# A nanobody interface on Protein TonB from Paludibacter

The site on Protein TonB poses a mixed chemical problem. A loop offers backbone groups open to hydrogen bonding, flanked by small threonine and valine side chains. Around it lie lysines, a methionine and a tryptophan. A binder has to cover the greasy parts without burying charge or polar groups unpaired. In Gram-negative bacteria, TonB passes energy from the inner membrane to transporters in the outer one.

The structures and the rankings were all computed, and no experiment stands behind them. Numbering is sequential along each chain.

Target, Protein TonB: MKRYFFLSILILSAFCASAKNPKKQIAASDTTVYTVVDKMPEFPGGKEAMMKFIDLNKQYPNCEDDFQARIIVKCIVEMDGSLSQIIIARSVAPLIDKEALKVVRKMPKWIPGRLKGKIVRVWVTIPVEYRLY

Starting nanobody, the first baseline: EVQLVESGGGLVQTGGSLRLSCTASGSILDFYTMGWYRQVPGTQYELVAGILSEDFKNYEDSVKGRFTISRDNAKNTLYLQMNSLKPEDTGMYYCAGGRSGRSRASWGQGTQVTVSS

This is the structural model for those sequences.
């Protein structure tokens, strides 16, 4: 019953270890960034976990209570699961766009994409929605 | 399950043009990213062109300036316009798409492109 302890340690070690090294060892053929692969990248825990993370971490701008917006952020999921080239793909307004970028920059490492069994770099889009209370 | 079906392949001379089409059995709007891949015999699949939006297209270096990827959402179709074709463009071309909330991408069966000297 207490065997899950090893799985937790391995997961945490993998996240920490992958954060520092893979970027510096990319060969020329590894510079390709794909848009569709056999196994698409995933936020850890899947779409539902990502939606919850976004809801818990987004901050509404001051004042106006009738604000609704849907910002699309685009980024690369790197081979180590880190996010890079985090930019606005669909803008709404400068202040809310900056808040959306902050949310994405706080994300944990993703599960990287795979093409024919190989871990590869993949573009993803991340919707950040702001709704009325 | 949404199916992707390619068409428009064939035999063409060097310097010629082809337009590949990829039609979805369901709504193409379900795909937030799409792309064209090709397999040259004896090699791995390579990305030819990808599209995340009209403003975010991605091309393999050897096809830049010759190939254009586009979507027509009203016709439920992804296109690849291939100009100035070369013998090295010969291969099986596949349409692929990723849907939100799905980890596994959808792939078509492929259409053959053969470029002769």
């Amino acid at each position: 019953m207490k065997r899950y302890f090893f799985l937790s340690i391995l997961i945490l070690s993998a996240f920490c270890a992958s954060a520092k090294n893979p970027k510096k060892q990319i060969a020329a053929s590894d510079t390709t960034v794909y848009t569709v692969v056999d196994k698409m990248p995933e936020f850890p825990g899947g779409k539902e976990a990502m939606m919850k993370f976004i809801d818990l971490n987004k901050q509404y701008p001051n004042c106006e209570d009738d604000f609704q917006a849907r910002i699309i952020v685009k980024c690369i999921v790197e081979m180590d699961g880190s996010l890079s080239q985090i930019i606005i793909a669909r803008s709404v307004a400068p202040l809310i766009d900056k808040e959306a970028l902050k949310v994405v920059r706080k994300m944990p490492k993703w599960i990287p994409g795979r093409l024919k069994g190989k871990i590869v770099r993949v573009w993803v889009t991340i919707p950040v929605e702001y709704r009325l209370y | 399950e949404v199916q992707l079906v390619e068409s428009g392949g064939g035999l063409v001379q060097t310097g010629g043009s082809l337009r590949l089409s990829c039609t979805a059995s369901g709504s193409i709007l379900d795909f937030y990213t799409m792309g064209w891949y090709r397999q040259v015999p004896g090699t791995q699949y390579e990305l030819v062109a990808g599209i995340l939006s009209e403003d975010f297209k991605n091309y393999e270096d050897s096809v830049k300036g010759r190939f254009t990827i586009s979507r027509d959402n009203a016709k439920n179709t992804l296109y690849l316009q291939m100009n100035s074709l070369k013998p090295e463009d010969t291969g099986m071309y596949y349409c692929a798409g990723g849907r939100s909330g799905r980890s596994r991408a959808s792939w078509g069966q492929g259409t053959q492109v053969t470029v002769s000297s």

In the starting model, the binder's CDR1 held the target's T35 through the T33 side chain and the M34 backbone. Framework residue Y37 lay against Y34 and V36. In CDR2, L52 covered K74 and W123, and F56 covered K74 and A89. In CDR3, S100 hydrogen-bonded to K47, while S103 and A105 made backbone hydrogen bonds to M40 and D38.

## The CDR loops over T35, M40 and K47

The first candidate combined G35W in CDR1, F56T in CDR2, and G97Y and S103A in CDR3. The model suggests that these substitutions leave affinity for the target lower than before. G35 and G97 had only grazed the T35 and V36 region, whereas F56 and S103 made fuller contacts. No reliable placement emerged for the new side chains. Two bulky rings in place of glycines may have crowded the interface. The baseline stayed.

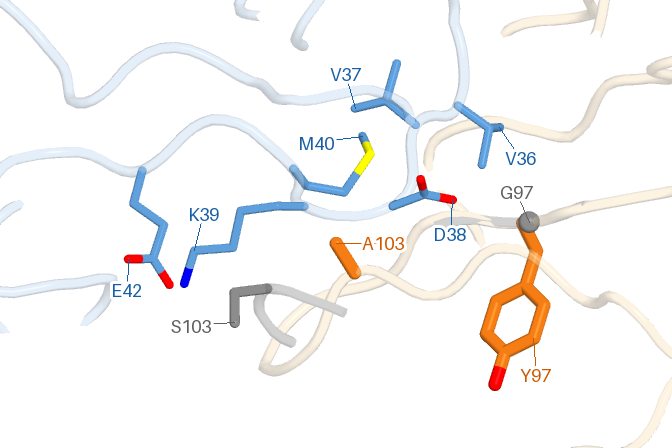
S103A and G97Y laid onto the earlier design's pose, with the old side chains in gray, the new ones in orange, and target residues including V36, M40 and E42 in blue. Each close-up shows one of several predicted models, with close polar atoms joined by dashes; the text follows the consensus of the predictions, so the two can differ.

The next candidate paired G98Y with S100G, both in CDR3. When you put these into the binder, predicted affinity for the target falls. G98 had brushed V36, and S100 had hydrogen-bonded to K47. The new pose was too uncertain to read. Glycine has no side chain to make that bond, though its loss need not account for the whole drop. Neither substitution was kept.

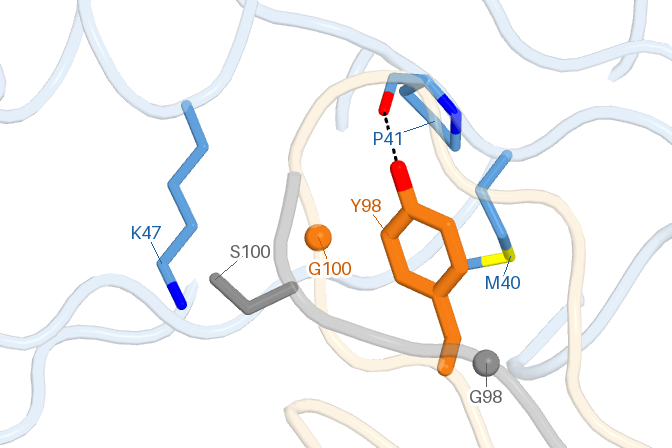
G98Y and S100G near the target's M40, P41 and K47.

## CDR2 over K74, A89 and W123

L52I in CDR2 was then tried with G101S in CDR3. Owing to these substitutions, the modelled complex weakens. L52 had covered K74 and W123, while G101 made slight contact with K47. Both changes are mild, and with no dependable new pose, the contacts do not explain the result. The baseline was unchanged.

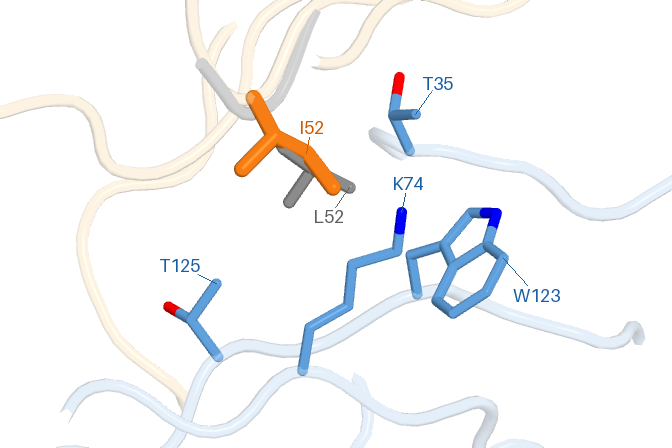
L52I laid onto the earlier design's pose, beside the target's T35, K74, W123 and T125.

Another candidate carried F56Q in CDR2 and R104K in CDR3. Variant F56Q/R104K behaved as a compromised binder in the predictions. F56 had rested on K74 and A89, and R104 had lightly met D38. The replacements could not be placed with confidence. Glutamine lacks the aromatic surface that phenylalanine offered, a plausible cost, while lysine at least kept the positive charge. Both were dropped.

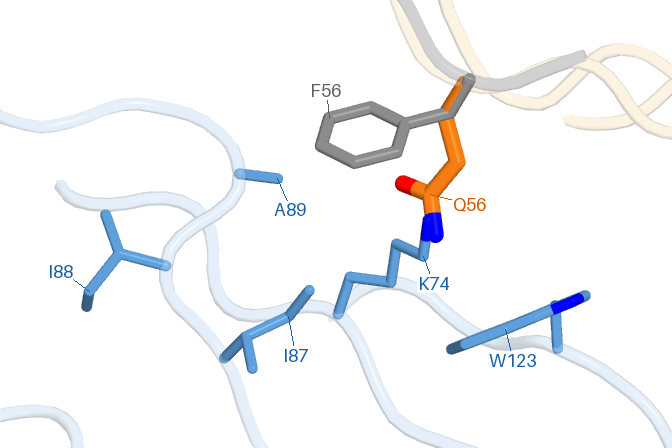
F56Q laid onto the earlier design's pose, beside target residues including K74, A89 and W123.

## The loop edges from T125 to M40

Four substitutions came next: Y32R in CDR1, I51Y in CDR2, and G101S and S103D in CDR3. Predicted binding of the target by this binder deteriorated. Y32, I51 and G101 had been marginal contacts, at M40 and T125, at T35 and at K47 respectively. S103 did more, with its backbone bond to M40 and its contact with E42. The model gave no trustworthy new arrangement. Aspartate's negative charge near E42 may have been unwelcome, but four changes cannot be untangled. None was carried forward.

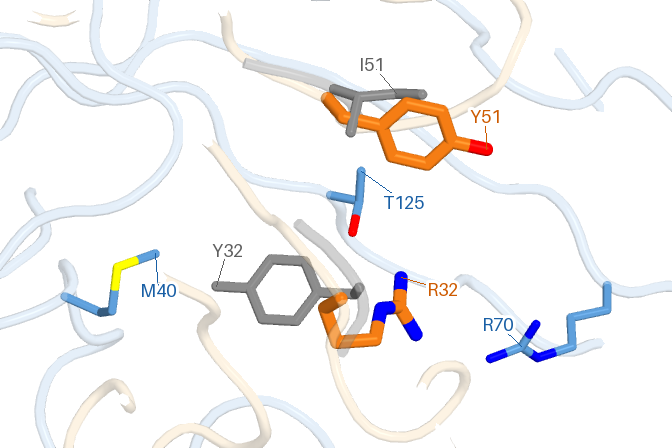
Y32R and I51Y laid onto the earlier design's pose, beside the target's M40, R70 and T125.

The following candidate joined Y32D in CDR1, L52I and S53G in CDR2, and S100G in CDR3. The model suggests that this set leaves affinity for the target far higher than before. D32 now rested against T125, where Y32 had made only passing contact. I52 kept K74 and W123 and added T35, and G53 just reached T125. G100 gave up the hydrogen bond to K47, so that bond was not essential here. The fuller contact at T35 and T125 probably helped, though no single substitution can be credited. All four entered the baseline.

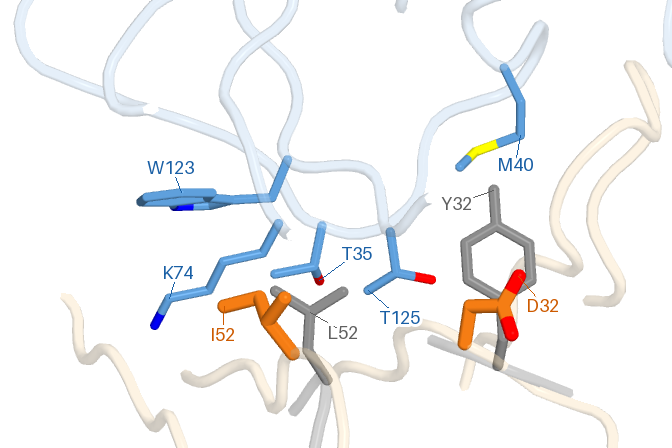
Y32D and L52I beside the target's T35, M40, K74, W123 and T125.

K57T in CDR2 and R102Q in CDR3 were added to that design. When you put them into the binder, predicted affinity for the target rises. Residue 57 met nothing steadily before or after, and Q102 touched M40 and E42 only lightly, where R102 had grazed M40 alone. Elsewhere, the binder's E54 formed a salt bridge with the target's R90. This pairing of opposite charges may have contributed, although neither new residue makes it. Both substitutions were kept.

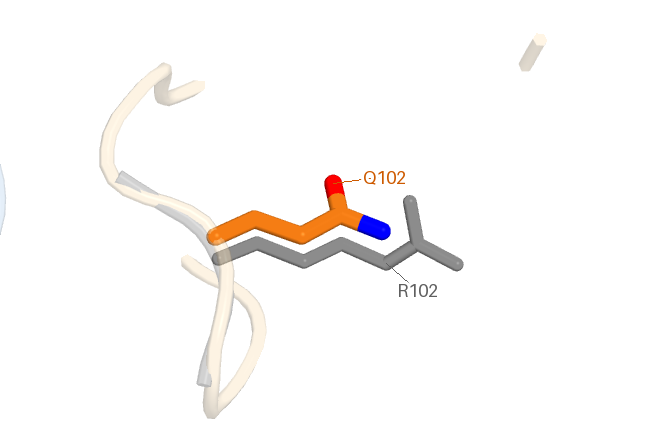
R102Q in CDR3, with no target residue close enough to be drawn.

D32V in CDR1 and G98D in CDR3 formed the next candidate. Owing to these substitutions, the modelled complex weakens greatly. V32 rested on T125 and D98 reached M40 more fully than glycine had. However, the E54 salt bridge to R90 disappeared, as did S103's contacts with M40 and E42. Those losses plausibly outweighed the local gains. The baseline held its place.

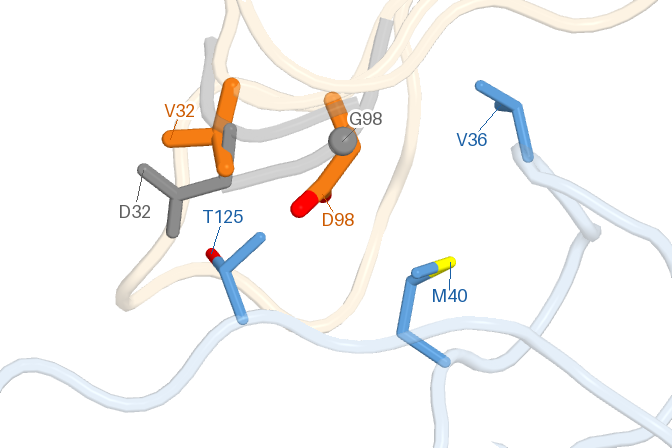
G98D and D32V beside the target's V36, M40 and T125.

## Around T35, T125 and M40

G50E in CDR2 was combined with G98V in CDR3. Variant G50E/G98V behaved as a severely compromised binder in the predictions. G50 had only skimmed T35, and G98 had done the same at V36 and M40. The new pose was not reliable. The spot beside T35 may have little room for a long, charged side chain in place of glycine. Both substitutions were discarded.

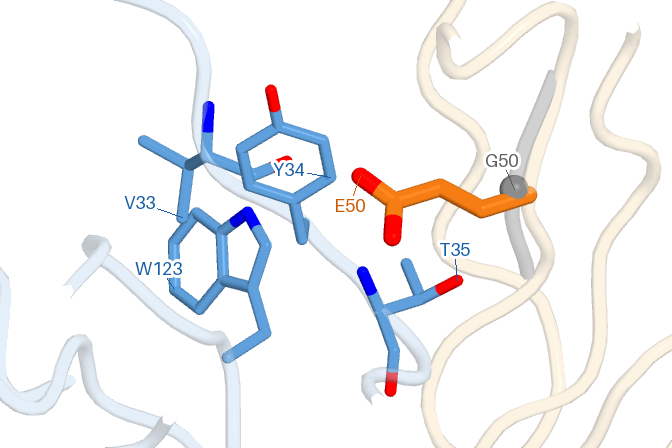
G50E laid onto the earlier design's pose, beside the target's V33, Y34, T35 and W123.

D32K in CDR1 and R99L in CDR3 were tested together. Predicted binding of the target by this binder deteriorated after the change. K32 met T125 as faintly as D32 had, and residue 99 made no steady contact either way. A105 lost its contact with M40. Reversing the charge at position 32 may have hurt, but the contacts explain little. The baseline was retained.

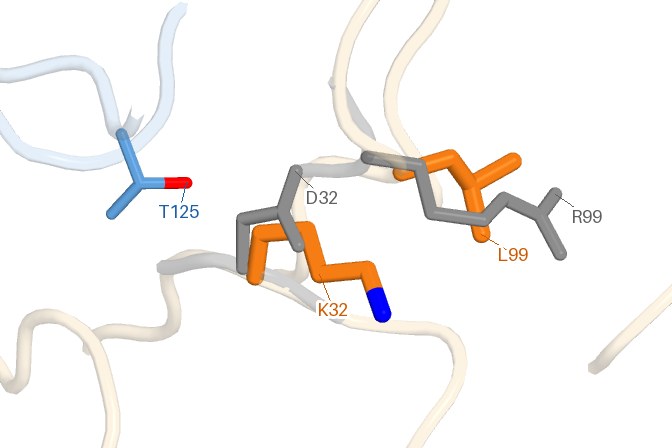
D32K and R99L, with the target's T125 drawn.

I52M in CDR2 came with G101D in CDR3. The model suggests that this pair leaves affinity for the target far lower than before. I52 had spanned T35, K74 and W123, and G101 had lightly touched K47. No firm pose replaced them. Methionine is longer and more flexible than branched isoleucine, so it may have fitted less well. Neither substitution was adopted.

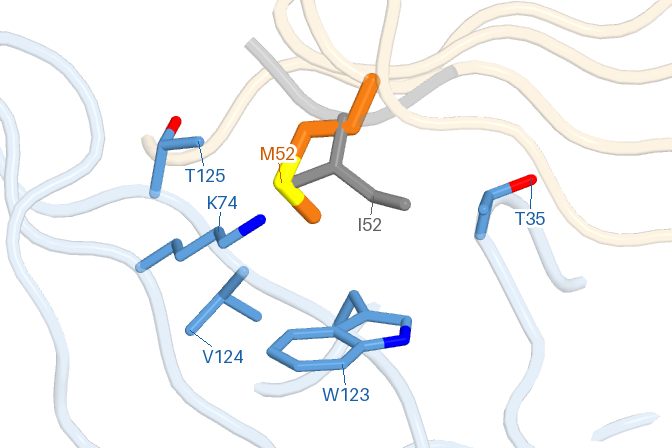
I52M beside target residues including T35, K74, W123 and T125.

G98Y and G101S, both in CDR3, were then introduced. When you put them into the binder, predicted affinity for the target rises. Y98 settled against M40, which glycine had only brushed, while S101 stayed a faint neighbor of K47. S103 lost its contacts with M40 and E42, and A105 lost its own with M40. The tyrosine ring's broad surface on methionine may have compensated. G98Y had failed earlier alongside S100G, in a different background, so context appears to matter. Both substitutions joined the baseline.

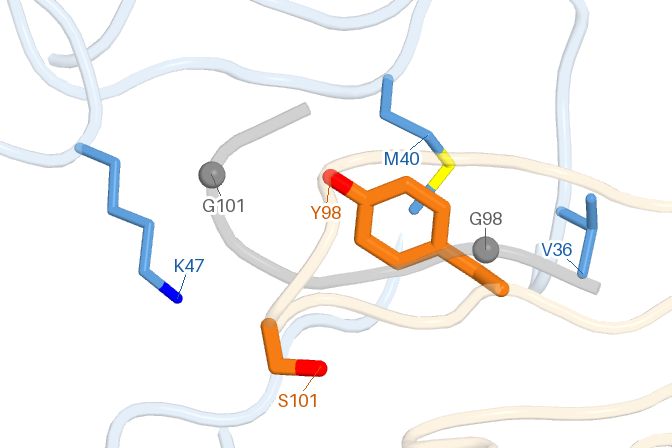
G98Y and G101S beside the target's V36, M40 and K47.

## T125, K74 and M40 across the three loops

D32I in CDR1 was paired with F56Y in CDR2. Owing to these substitutions, the modelled complex weakens greatly. D32 had by now hydrogen-bonded to T125, and I32 could only rest against it. Y56 kept K74 and A89 and gained a hydrogen bond to the backbone of I88, while Y98 also reached V36. Losing the polar partner for T125 may have mattered, but the gains leave the size of the drop unexplained. The baseline stood.

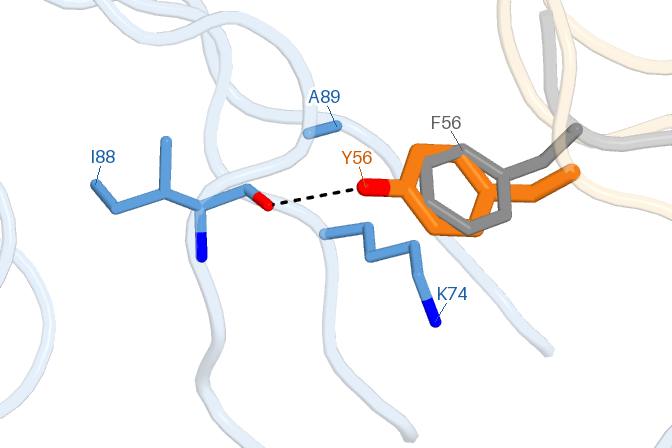
F56Y beside the target's K74, I88 and A89.

A broader candidate held I52Q, F56V and N58S in CDR2, with Y98R in CDR3. Variant I52Q/F56V/N58S/Y98R behaved as a severely compromised binder by prediction. It altered the residues covering T35, K74, A89, W123 and M40, along with N58, a light contact at V33 and W123. The new pose could not be trusted. Trading greasy surface for polar, smaller or charged groups probably cost contact. All four were rejected.

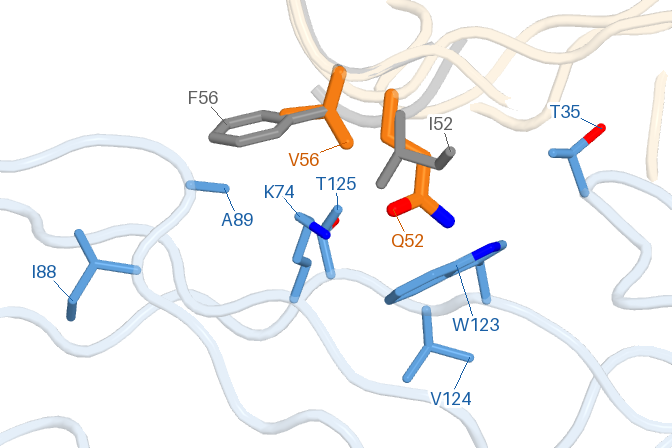
I52Q and F56V laid onto the earlier design's pose, beside target residues including T35, K74, A89 and W123.

D32K in CDR1 was tried again, now with Y98L in CDR3. Predicted binding of the target by this binder deteriorated sharply. The pair replaced the hydrogen bond to T125 and the aromatic contact with M40, and no clear pose followed. Leucine is greasy but has no ring, which may be part of the cost. The baseline was kept.

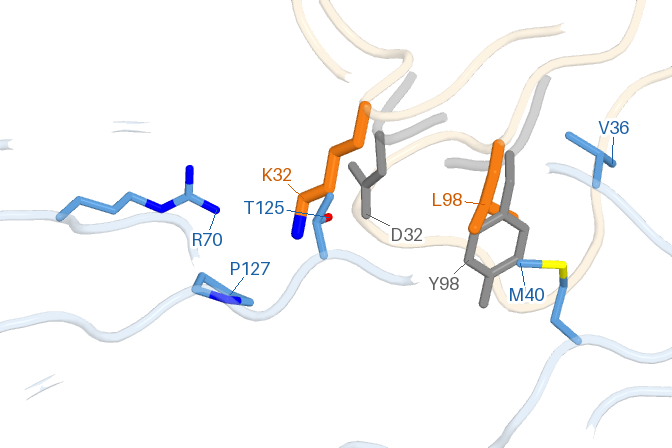
Y98L and D32K laid onto the earlier design's pose, beside target residues including V36, M40 and T125.

G50K in CDR2 was combined with Y98S in CDR3. The model suggests that this pair leaves affinity for the target far lower than before. G50 had made slight contact with T35, and Y98 had covered M40. Their replacements had no dependable placement. Serine offers far less surface to methionine than tyrosine does, a likely loss. Neither substitution was carried forward.

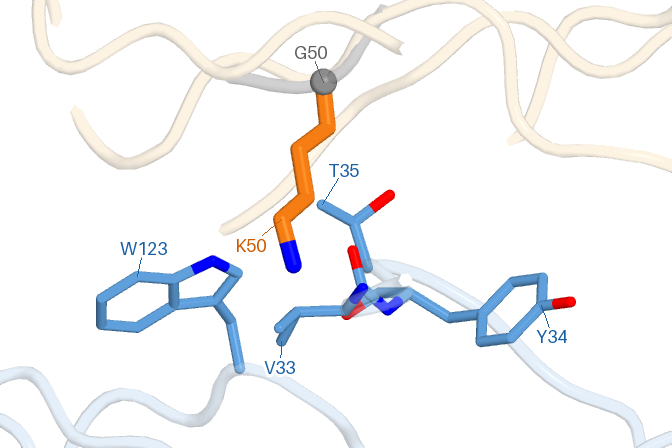
G50K laid onto the earlier design's pose, beside the target's V33, Y34, T35 and W123.

The best design overall was therefore the one reached with G98Y and G101S. It also carried Y32D, L52I, S53G, K57T, S100G and R102Q, and was predicted to be far better than the start.

Final nanobody: EVQLVESGGGLVQTGGSLRLSCTASGSILDFDTMGWYRQVPGTQYELVAGIIGEDFTNYEDSVKGRFTISRDNAKNTLYLQMNSLKPEDTGMYYCAGYRGSQSRASWGQGTQVTVSS

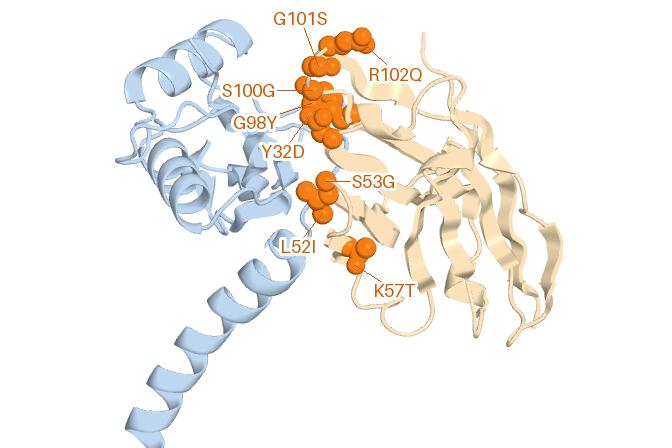
The whole final complex, with the target in pale blue, the binder in pale orange, and the side chains that differ from the start as orange spheres.

## What this target wants from a binder

The predictions favor anchoring CDR1 on T35 through T33 and the M34 backbone, with Y37, L47 and W107 covering the neighboring loop. These anchors were never varied, so their importance is inferred from contacts alone.

At position 32, they favor aspartate, which can hydrogen-bond to T125. Valine, isoleucine and lysine each ranked worse there, always with a second substitution. Position 52 suits a branched, greasy side chain over T35, K74 and W123; methionine and glutamine appeared only in losing combinations. Position 56 is best left as phenylalanine over K74 and A89, since threonine, glutamine, valine and even tyrosine came with losses. Position 50 is best left as glycine, as both charged replacements fell far behind.

Tyrosine at position 98 is favored against M40 in the final background, but its benefit was never isolated from G101S. The hydrogen bond from S100 to K47 looks dispensable. What to avoid, on this evidence, is charge or bulk beside T35 and the loss of greasy surface over K74, W123 and M40. Because most substitutions were tested in combination, these remain leanings rather than rules.